# Antibody side chains at the surface of the repressor YvoA

Target, the Streptomyces HTH-type transcriptional repressor YvoA: MAAESNSSPIDPSKIAYVYMQVADHIAARIASGDLRPGARLPGERDLGTEYGVAYLTARRAIRELRERGLVVTLPAKGTFVAYPPEPEAGSTPEQ

Starting antibody Fv: VH: EVQLVQSGAEVKKPGSSVKVSCKASGGTFRYSYYSWVRQAPGQGLEWMGVILPIFGLTDYAQKFQGRVTITADESTSTAYMELSSLRSEDTAVYYCARSSTGLGYDIFDYWGQGTLVTVSS VL: NFMLTQPHSVSESPGKTVTISCTRSSGDIEFPKVQWYQQRPGSAPTTVIYRNDKRPSGVPDRFSGSIDSSSNSASLTISGLKTEDEADYYCQSEDDDTKYLVFGGGTKLTVL

Predicted complex (target, then binder):
Amino acid sequence: MAAESNSSPIDPSKIAYVYMQVADHIAARIASGDLRPGARLPGERDLGTEYGVAYLTARRAIRELRERGLVVTLPAKGTFVAYPPEPEAGSTPEQ
Amino acid sequence: EVQLVQSGAEVKKPGSSVKVSCKASGGTFRYSYYSWVRQAPGQGLEWMGVILPIFGLTDYAQKFQGRVTITADESTSTAYMELSSLRSEDTAVYYCARSSTGLGYDIFDYWGQGTLVTVSS
Amino acid sequence: NFMLTQPHSVSESPGKTVTISCTRSSGDIEFPKVQWYQQRPGSAPTTVIYRNDKRPSGVPDRFSGSIDSSSNSASLTISGLKTEDEADYYCQSEDDDTKYLVFGGGTKLTVL
Repeated sequence: MAAESNSSPIDPSKIAYVYMQVADHIAARIASGDLRPGARLPGERDLGTEYGVAYLTARRAIRELRERGLVVTLPAKGTFVAYPPEPEAGSTPEQ
Repeated sequence: EVQLVQSGAEVKKPGSSVKVSCKASGGTFRYSYYSWVRQAPGQGLEWMGVILPIFGLTDYAQKFQGRVTITADESTSTAYMELSSLRSEDTAVYYCARSSTGLGYDIFDYWGQGTLVTVSS
Repeated sequence: NFMLTQPHSVSESPGKTVTISCTRSSGDIEFPKVQWYQQRPGSAPTTVIYRNDKRPSGVPDRFSGSIDSSSNSASLTISGLKTEDEADYYCQSEDDDTKYLVFGGGTKLTVL
């Protein structure tokens, strides 16, 4: 189950949409290394419980993270932290 | 620059299977999505499924569940789609399409040239 | 389960502007976002718009995309029409629940 604390990083009184606040919080956990490349995120419902938001809000947050390139999603398989972007053009072909 | 080159046209009998290949050059194969999309003659586009090689994970549209298998061979940078129990309505051009993980599997940045599969008695 | 409905065909003269609609039958057109593909006869599709209104590198700025939440629809607008724009155009989005990709039925653009 999600965190048992009543405290939440989400502030509905802020101008930023709640789903963006959830996305930003997860992005910070990825940047800090708390969530490593390849780690599986909780599903939409569990993530909603963890952040104290509706599951549809968690779904929109995951979409935002997908658009930022921070996570990858496969339909029935879930959402995972992406590996860092690969260099294009000039990459070593054998590595 | 990414190129996707697919295997040649095939003629199949009903009840058989077909396996279409999609060889990627340029970019990094294991860190990209590869989807298969088909187009029956005179018809629109229909998504069949996707593979993400780095995680070894696949998913398939419900319509094709149980008949389609999508695989990848990292050593040759080649994705494959196998469709079994072929019927005449499976006659179509089959495309592979790539998506970078930065874009997401829902946005195709490169398409193969297509492979015509004809199923006839 | 939803459908993306496009007009079967549209036509317009060179130099003019055409708009192709894509109406989503259920769920929200704004999320998931909409892609547009161009398919010239005998060729594979190519992406002309992604994430509602963004152009891939190499796509002319006379191609634009937009969303109208009130009609739950997306639009592809092509200004300064050229004969080379004659093609089939498909919108595409994602089922919000299943995550499967869904294409519109396609629109044949004729440039007269």

The site has two main parts. The heavy chain covers a largely hydrophobic patch of strand residues (V72, L74, F80), the turn at P75 and A76, and a loop carrying Y83 and E86. The light chain faces a charged helical surface bearing R59, R60, R63, R66 and E67.

Antibody residues carry the prefix H: or L: and are numbered sequentially along each chain, while target residues have no prefix. Each design is made from, and compared with, the best one so far, called the parent. All structures and effects on binding are computed, and none is measured.

## CDR-H2 and the charged helical surface

Design 1 changes D to Y at position H:59, E to Q at L:94 and D to Q at L:97. It ranks far worse than the starting antibody. In the parent, H:D59 lies against P75 and A76 and hydrogen-bonds to the A76 backbone, while in CDR-L3, L:E94 pairs with R63 and R66 and L:D97 with R59. Glutamine cannot form salt bridges, but the variant has no reliable model and no single substitution can be blamed.

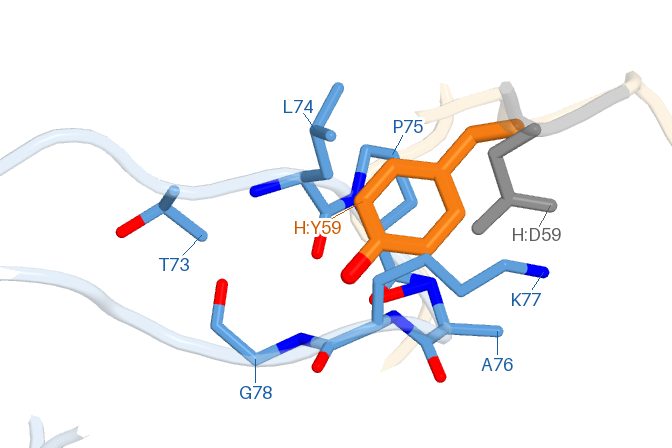
D to Y at H:59 near P75, A76 and K77, overlaid on the parent's pose, with the old side chain gray, the new one orange and target residues blue. Throughout, dashed lines are the polar contacts of just the one model drawn; the text follows the consensus of the predictions, so the two can differ.

Design 2 combines D to Q at position H:106, F to Q at L:31 and D to Y at L:96. Predicted affinity decreases sharply. The parent's H:D106 forms a salt bridge with R66, L:D96 pairs with R59 and R63, and L:F31 rests on R60. The variant cannot be placed with confidence, plausibly because it offers these arginines less negative charge.

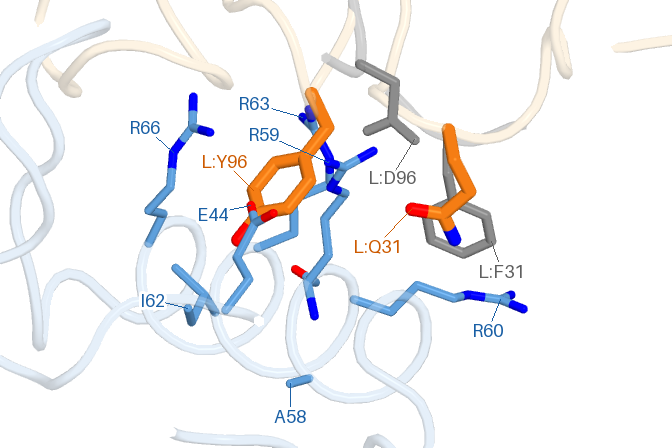
D to Y at L:96 and F to Q at L:31, overlaid on the parent's pose near R59, R60 and R63.

Design 3, with T to V at position H:58, D to G at H:106 and F to Y at L:31, is computed to be strongly unfavorable. H:T58 bonds to K77 through its backbone, which valine could also do, and tyrosine retains a ring for R60. Glycine removes the partner of R66, a possible cause, though no dependable pose is available to check.

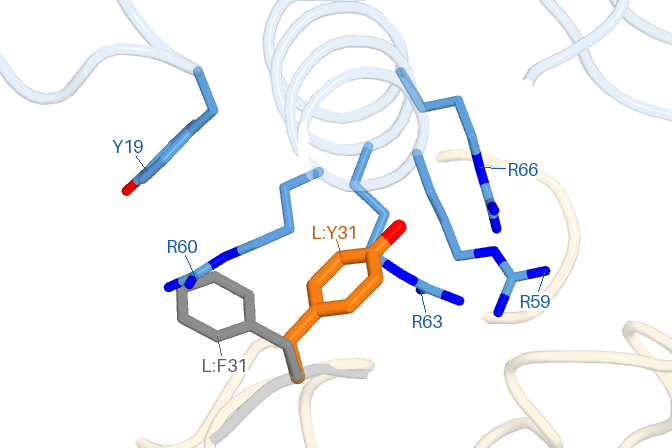
F to Y at L:31, overlaid on the parent's pose near R60 and R63.

Design 4 changes only D to F at position H:59 and is predicted to destabilize the complex greatly. Phenylalanine cannot supply a side-chain hydrogen bond to the A76 backbone, and its ring may crowd the turn. Its placement is uncertain, but this CDR-H2 position evidently matters on its own.

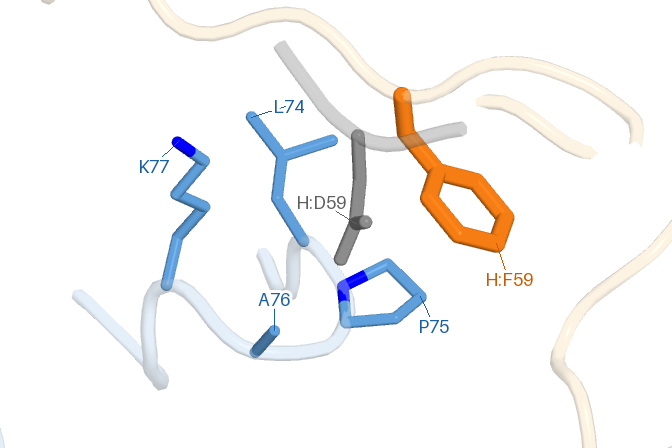
D to F at H:59, beside P75, A76 and K77.

Design 5 carries F to Y at position H:55, D to I at H:59 and D to Y at L:96, and ranks far worse. H:F55 ordinarily sits among G38, V72, F80 and Y83. The effect of its added hydroxyl is unknown, since the pose is unresolved and the aspartates facing the turn and the arginines disappear with it.

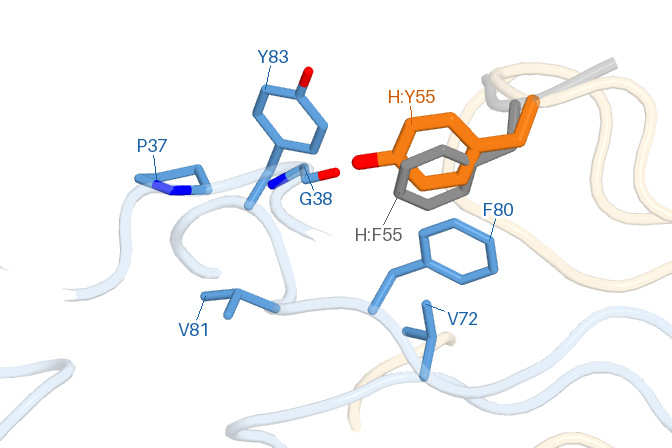
F to Y at H:55, overlaid on the parent's pose among G38, V72, F80 and Y83.

Design 6 changes R to Y at position L:51, D to E at L:97 and K to N at L:99, which together are expected to hurt. In the parent, L:R51 hydrogen-bonds to the E67 backbone, L:D97 pairs with R59, and L:K99 pairs with E44 despite lying near R59 and R63. Removing the lysine should ease repulsion but also forfeits its salt bridge. No trustworthy model shows how these effects balance.

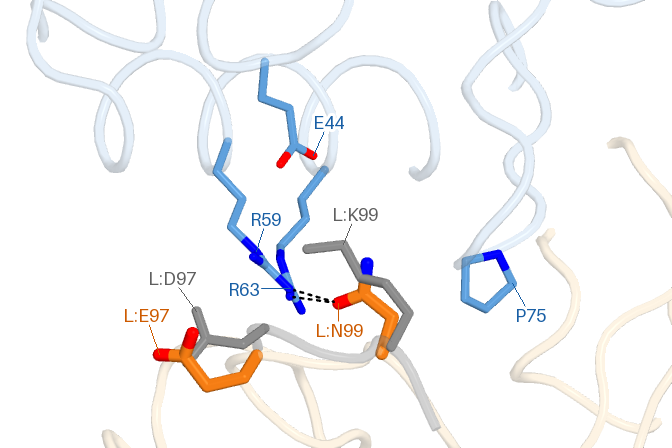
K to N at L:99 and D to E at L:97, with E44, R59, R63 and P75.

## The hydrophobic patch and the neighboring arginines

Design 7 changes F to L at position H:55. Predicted affinity increases, and this becomes the parent. Leucine keeps the contact with F80 but gives up G38, V72 and Y83, and H:Y33 loses touch with L74. The smaller side chain may fit more comfortably, although the contacts alone do not explain the gain.

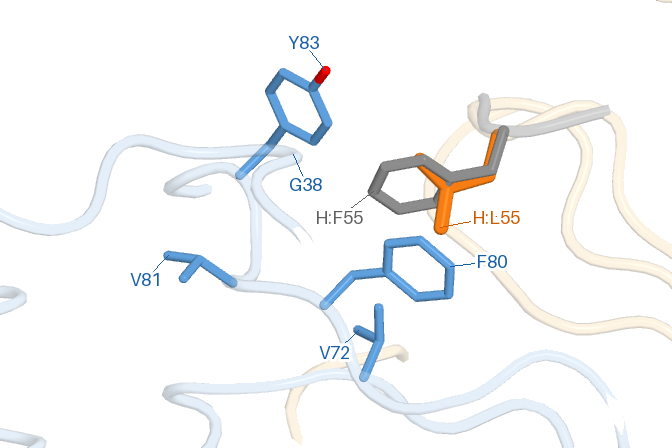
F to L at H:55, with G38, V72, F80 and Y83.

Design 8, E to H at position L:94, is computed to be highly unfavorable. The glutamate forms a salt bridge with R66 in this parent, whereas the variant finds no well-defined pose. A mostly neutral histidine is probably a poor partner for arginine.

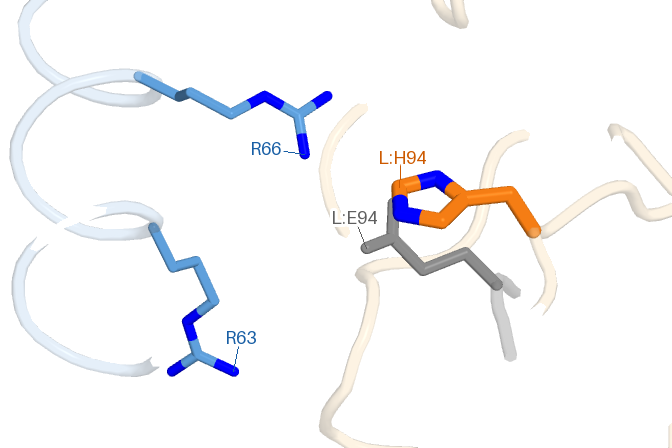
E to H at L:94, beside R63 and R66.

Design 9 introduces Y to L at position H:105, F to Y at L:31 and P to Y at L:32, and ranks much worse. The parent's H:Y105 lies against R66, T73 and P75, while in CDR-L1, L:F31 meets R60 and R63 and L:P32 meets R63. Losing the tyrosine's broad surface or the proline's rigidity could be responsible, but the new arrangement is too uncertain to tell.

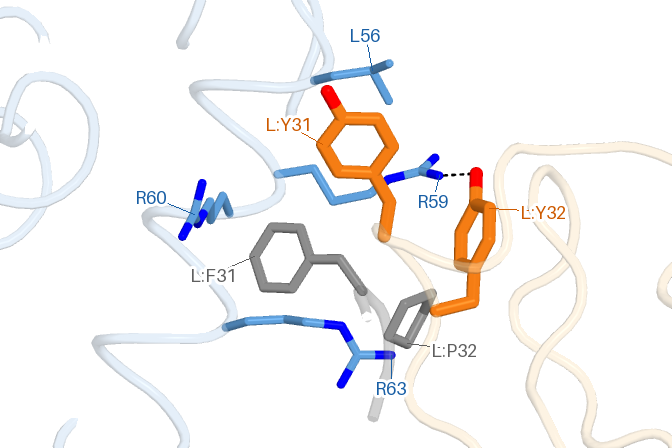
F to Y at L:31 and P to Y at L:32, near R59, R60 and R63.

In design 10, L to Y at position H:57 is predicted to destabilize the complex. Both side chains contact L74, K77 and F80, so no lost partner accounts for the result. The patch may suit a compact aliphatic group better than a long ring with a polar tip.

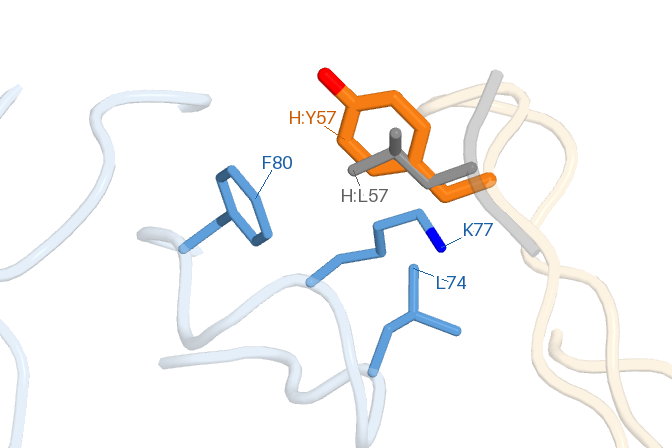
L to Y at H:57, against L74, K77 and F80.

Design 11 changes L to G at position H:52, and predicted affinity decreases steeply. The leucine covers V72 and L74, and without it no convincing pose emerges. Glycine presumably leaves a gap over these hydrophobic residues and may loosen CDR-H2.

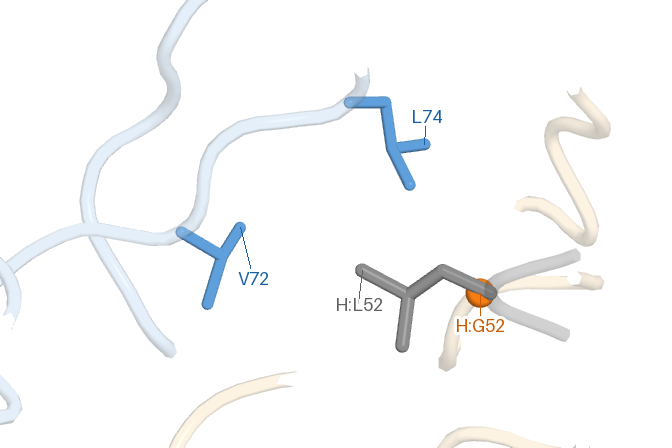
L to G at H:52, with V72 and L74.

## CDR-H1, CDR-H3 and the edges of the patch

Design 12, S to Y at position H:32, ranks better and is carried forward. Neither residue makes a persistent contact with the target here. Any benefit may be indirect, perhaps through the ring supporting the shape of CDR-H1.

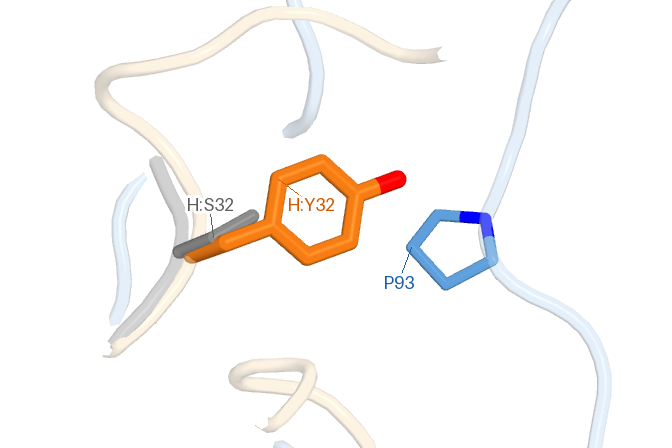
S to Y at H:32, with the target's P93.

In design 13, T to V at position H:101 is expected to hurt. Both residues rest on V72, and H:Y31 gains a hydrogen bond to E86. Exchanging a hydroxyl for a methyl seems reasonable beside a valine, and the contacts leave the decline unexplained.

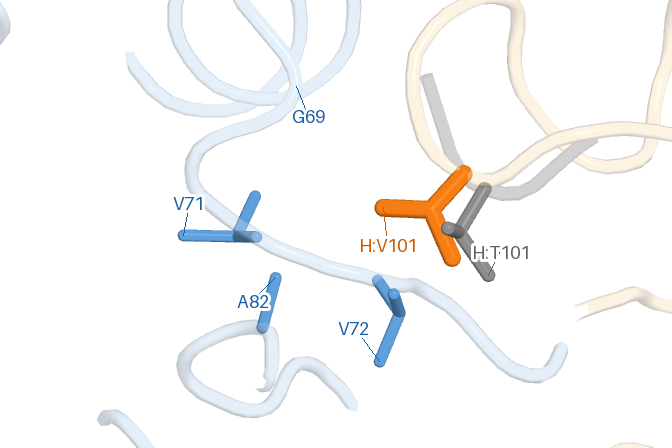
T to V at H:101, near G69, V71 and V72.

Design 14 changes Y to N at position H:31 and leaves predicted affinity about the same. Tyrosine lies against E86, whereas asparagine only grazes it, suggesting that the ring contributes little. The parent is retained.

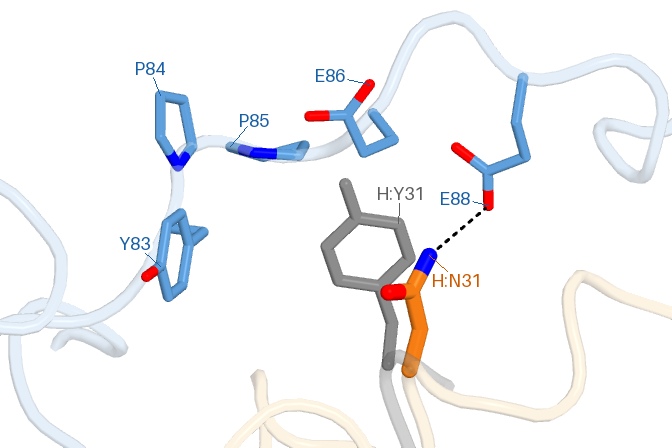
Y to N at H:31, beside Y83, P85, E86 and E88.

Design 15 makes the single substitution Y to L at position H:105, which is predicted to destabilize the complex severely. Tyrosine spans T73 and P75, while leucine reaches only P75. A renewed contact between H:Y33 and L74 does not compensate, so the breadth of the ring appears important.

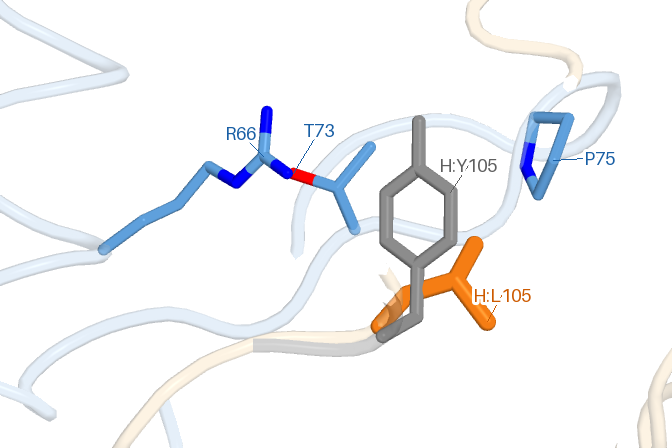
Y to L at H:105, with R66, T73 and P75.

Design 16 combines Y to N at position H:31, T to A at H:58 and G to L at H:102. The set is computed to be favorable and becomes the parent. H:N31 still contacts E86, and H:A58 preserves the backbone hydrogen bond to K77. Where glycine only brushes R66, E67 and G69, leucine settles against P85. This new nonpolar contact is a plausible source of the gain, but it is not tested alone.

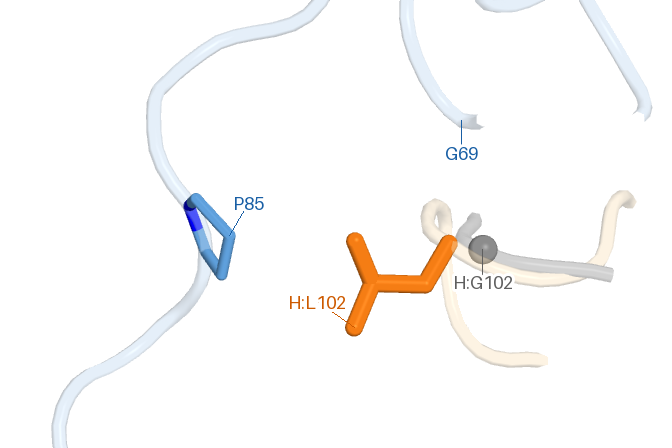
G to L at H:102, with G69 and P85.

Design 17, Y to F at position H:33, ranks about level with the parent and is not kept. The hydrogen bond to the T73 backbone goes with the hydroxyl, but the ring stays on V72 and now meets L74. Added packing may offset the lost bond.

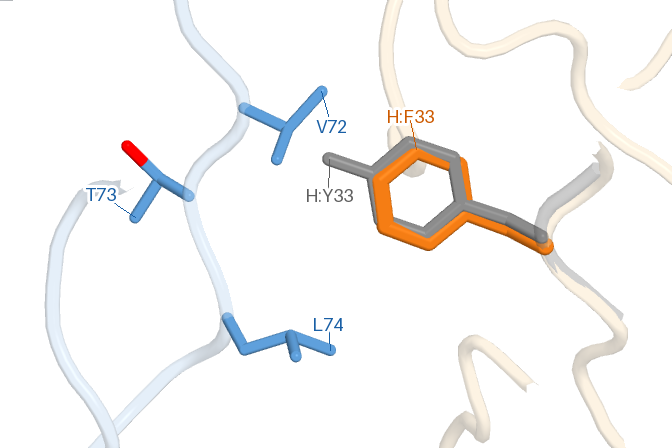
Y to F at H:33, beside V72, T73 and L74.

Design 18 changes T to V at position H:101, D to E at H:106 and F to L at L:31. It is predicted to stabilize the complex, and all three substitutions are kept. H:D106 scarcely reaches R66 in the parent, whereas the longer glutamate forms a salt bridge. H:V101 remains on V72, and L:L31 keeps R60 but releases R63. Elsewhere, H:T28 gains contact with E88 and hydrogen bonds to the backbones of P87 and A89, while L:R51 loses its bond to the E67 backbone. Since the valine alone ranks worse in design 13, the gain probably reflects its companions or the altered context.

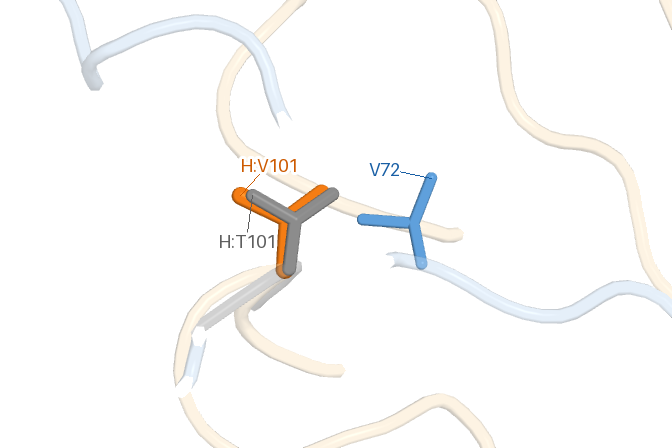
T to V at H:101, against V72.

## The interface as a whole

Design 18 is the best overall and ranks far better than the starting antibody. Its confidently modelled complex carries H:N31, H:Y32, H:L55, H:A58, H:V101, H:L102, H:E106 and L:L31.

Final sequence: VH: EVQLVQSGAEVKKPGSSVKVSCKASGGTFRNYYYSWVRQAPGQGLEWMGVILPILGLADYAQKFQGRVTITADESTSTAYMELSSLRSEDTAVYYCARSSVLLGYEIFDYWGQGTLVTVSS VL: NFMLTQPHSVSESPGKTVTISCTRSSGDIELPKVQWYQQRPGSAPTTVIYRNDKRPSGVPDRFSGSIDSSSNSASLTISGLKTEDEADYYCQSEDDDTKYLVFGGGTKLTVL

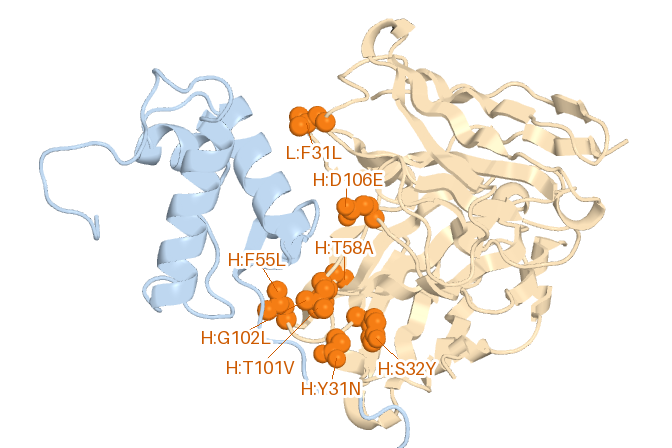
The final complex, with the target pale blue, the antibody pale orange and side chains that differ from the start as orange spheres.

On the strands, the predictions favor aliphatic cover, with leucine at H:52 over V72 and L74, and at H:55 and H:57 around F80. Beside the turn they favor the ring of H:Y105 and the small, polar H:D59, which in the final model also pairs with K77. The target's outer loop accommodates H:L102 against P85 and hydrogen bonds from CDR-H1, including H:N31 and H:Y32 to E88, although the worth of each contact is unknown.

Against the arginines, the predictions favor acids that reach their partners. L:E94 has direct support from a single substitution, while the case for L:D96, L:D97 and H:E106 rests on modelled contacts and combined changes. Asparagine at H:31 and phenylalanine at H:33 appear tolerated. The changes predicted to be worth avoiding are neutralizing the acidic cluster, placing bulky residues at H:59 or aromatic rings at H:55 and H:57, and cutting back the side chains at H:52 and H:105.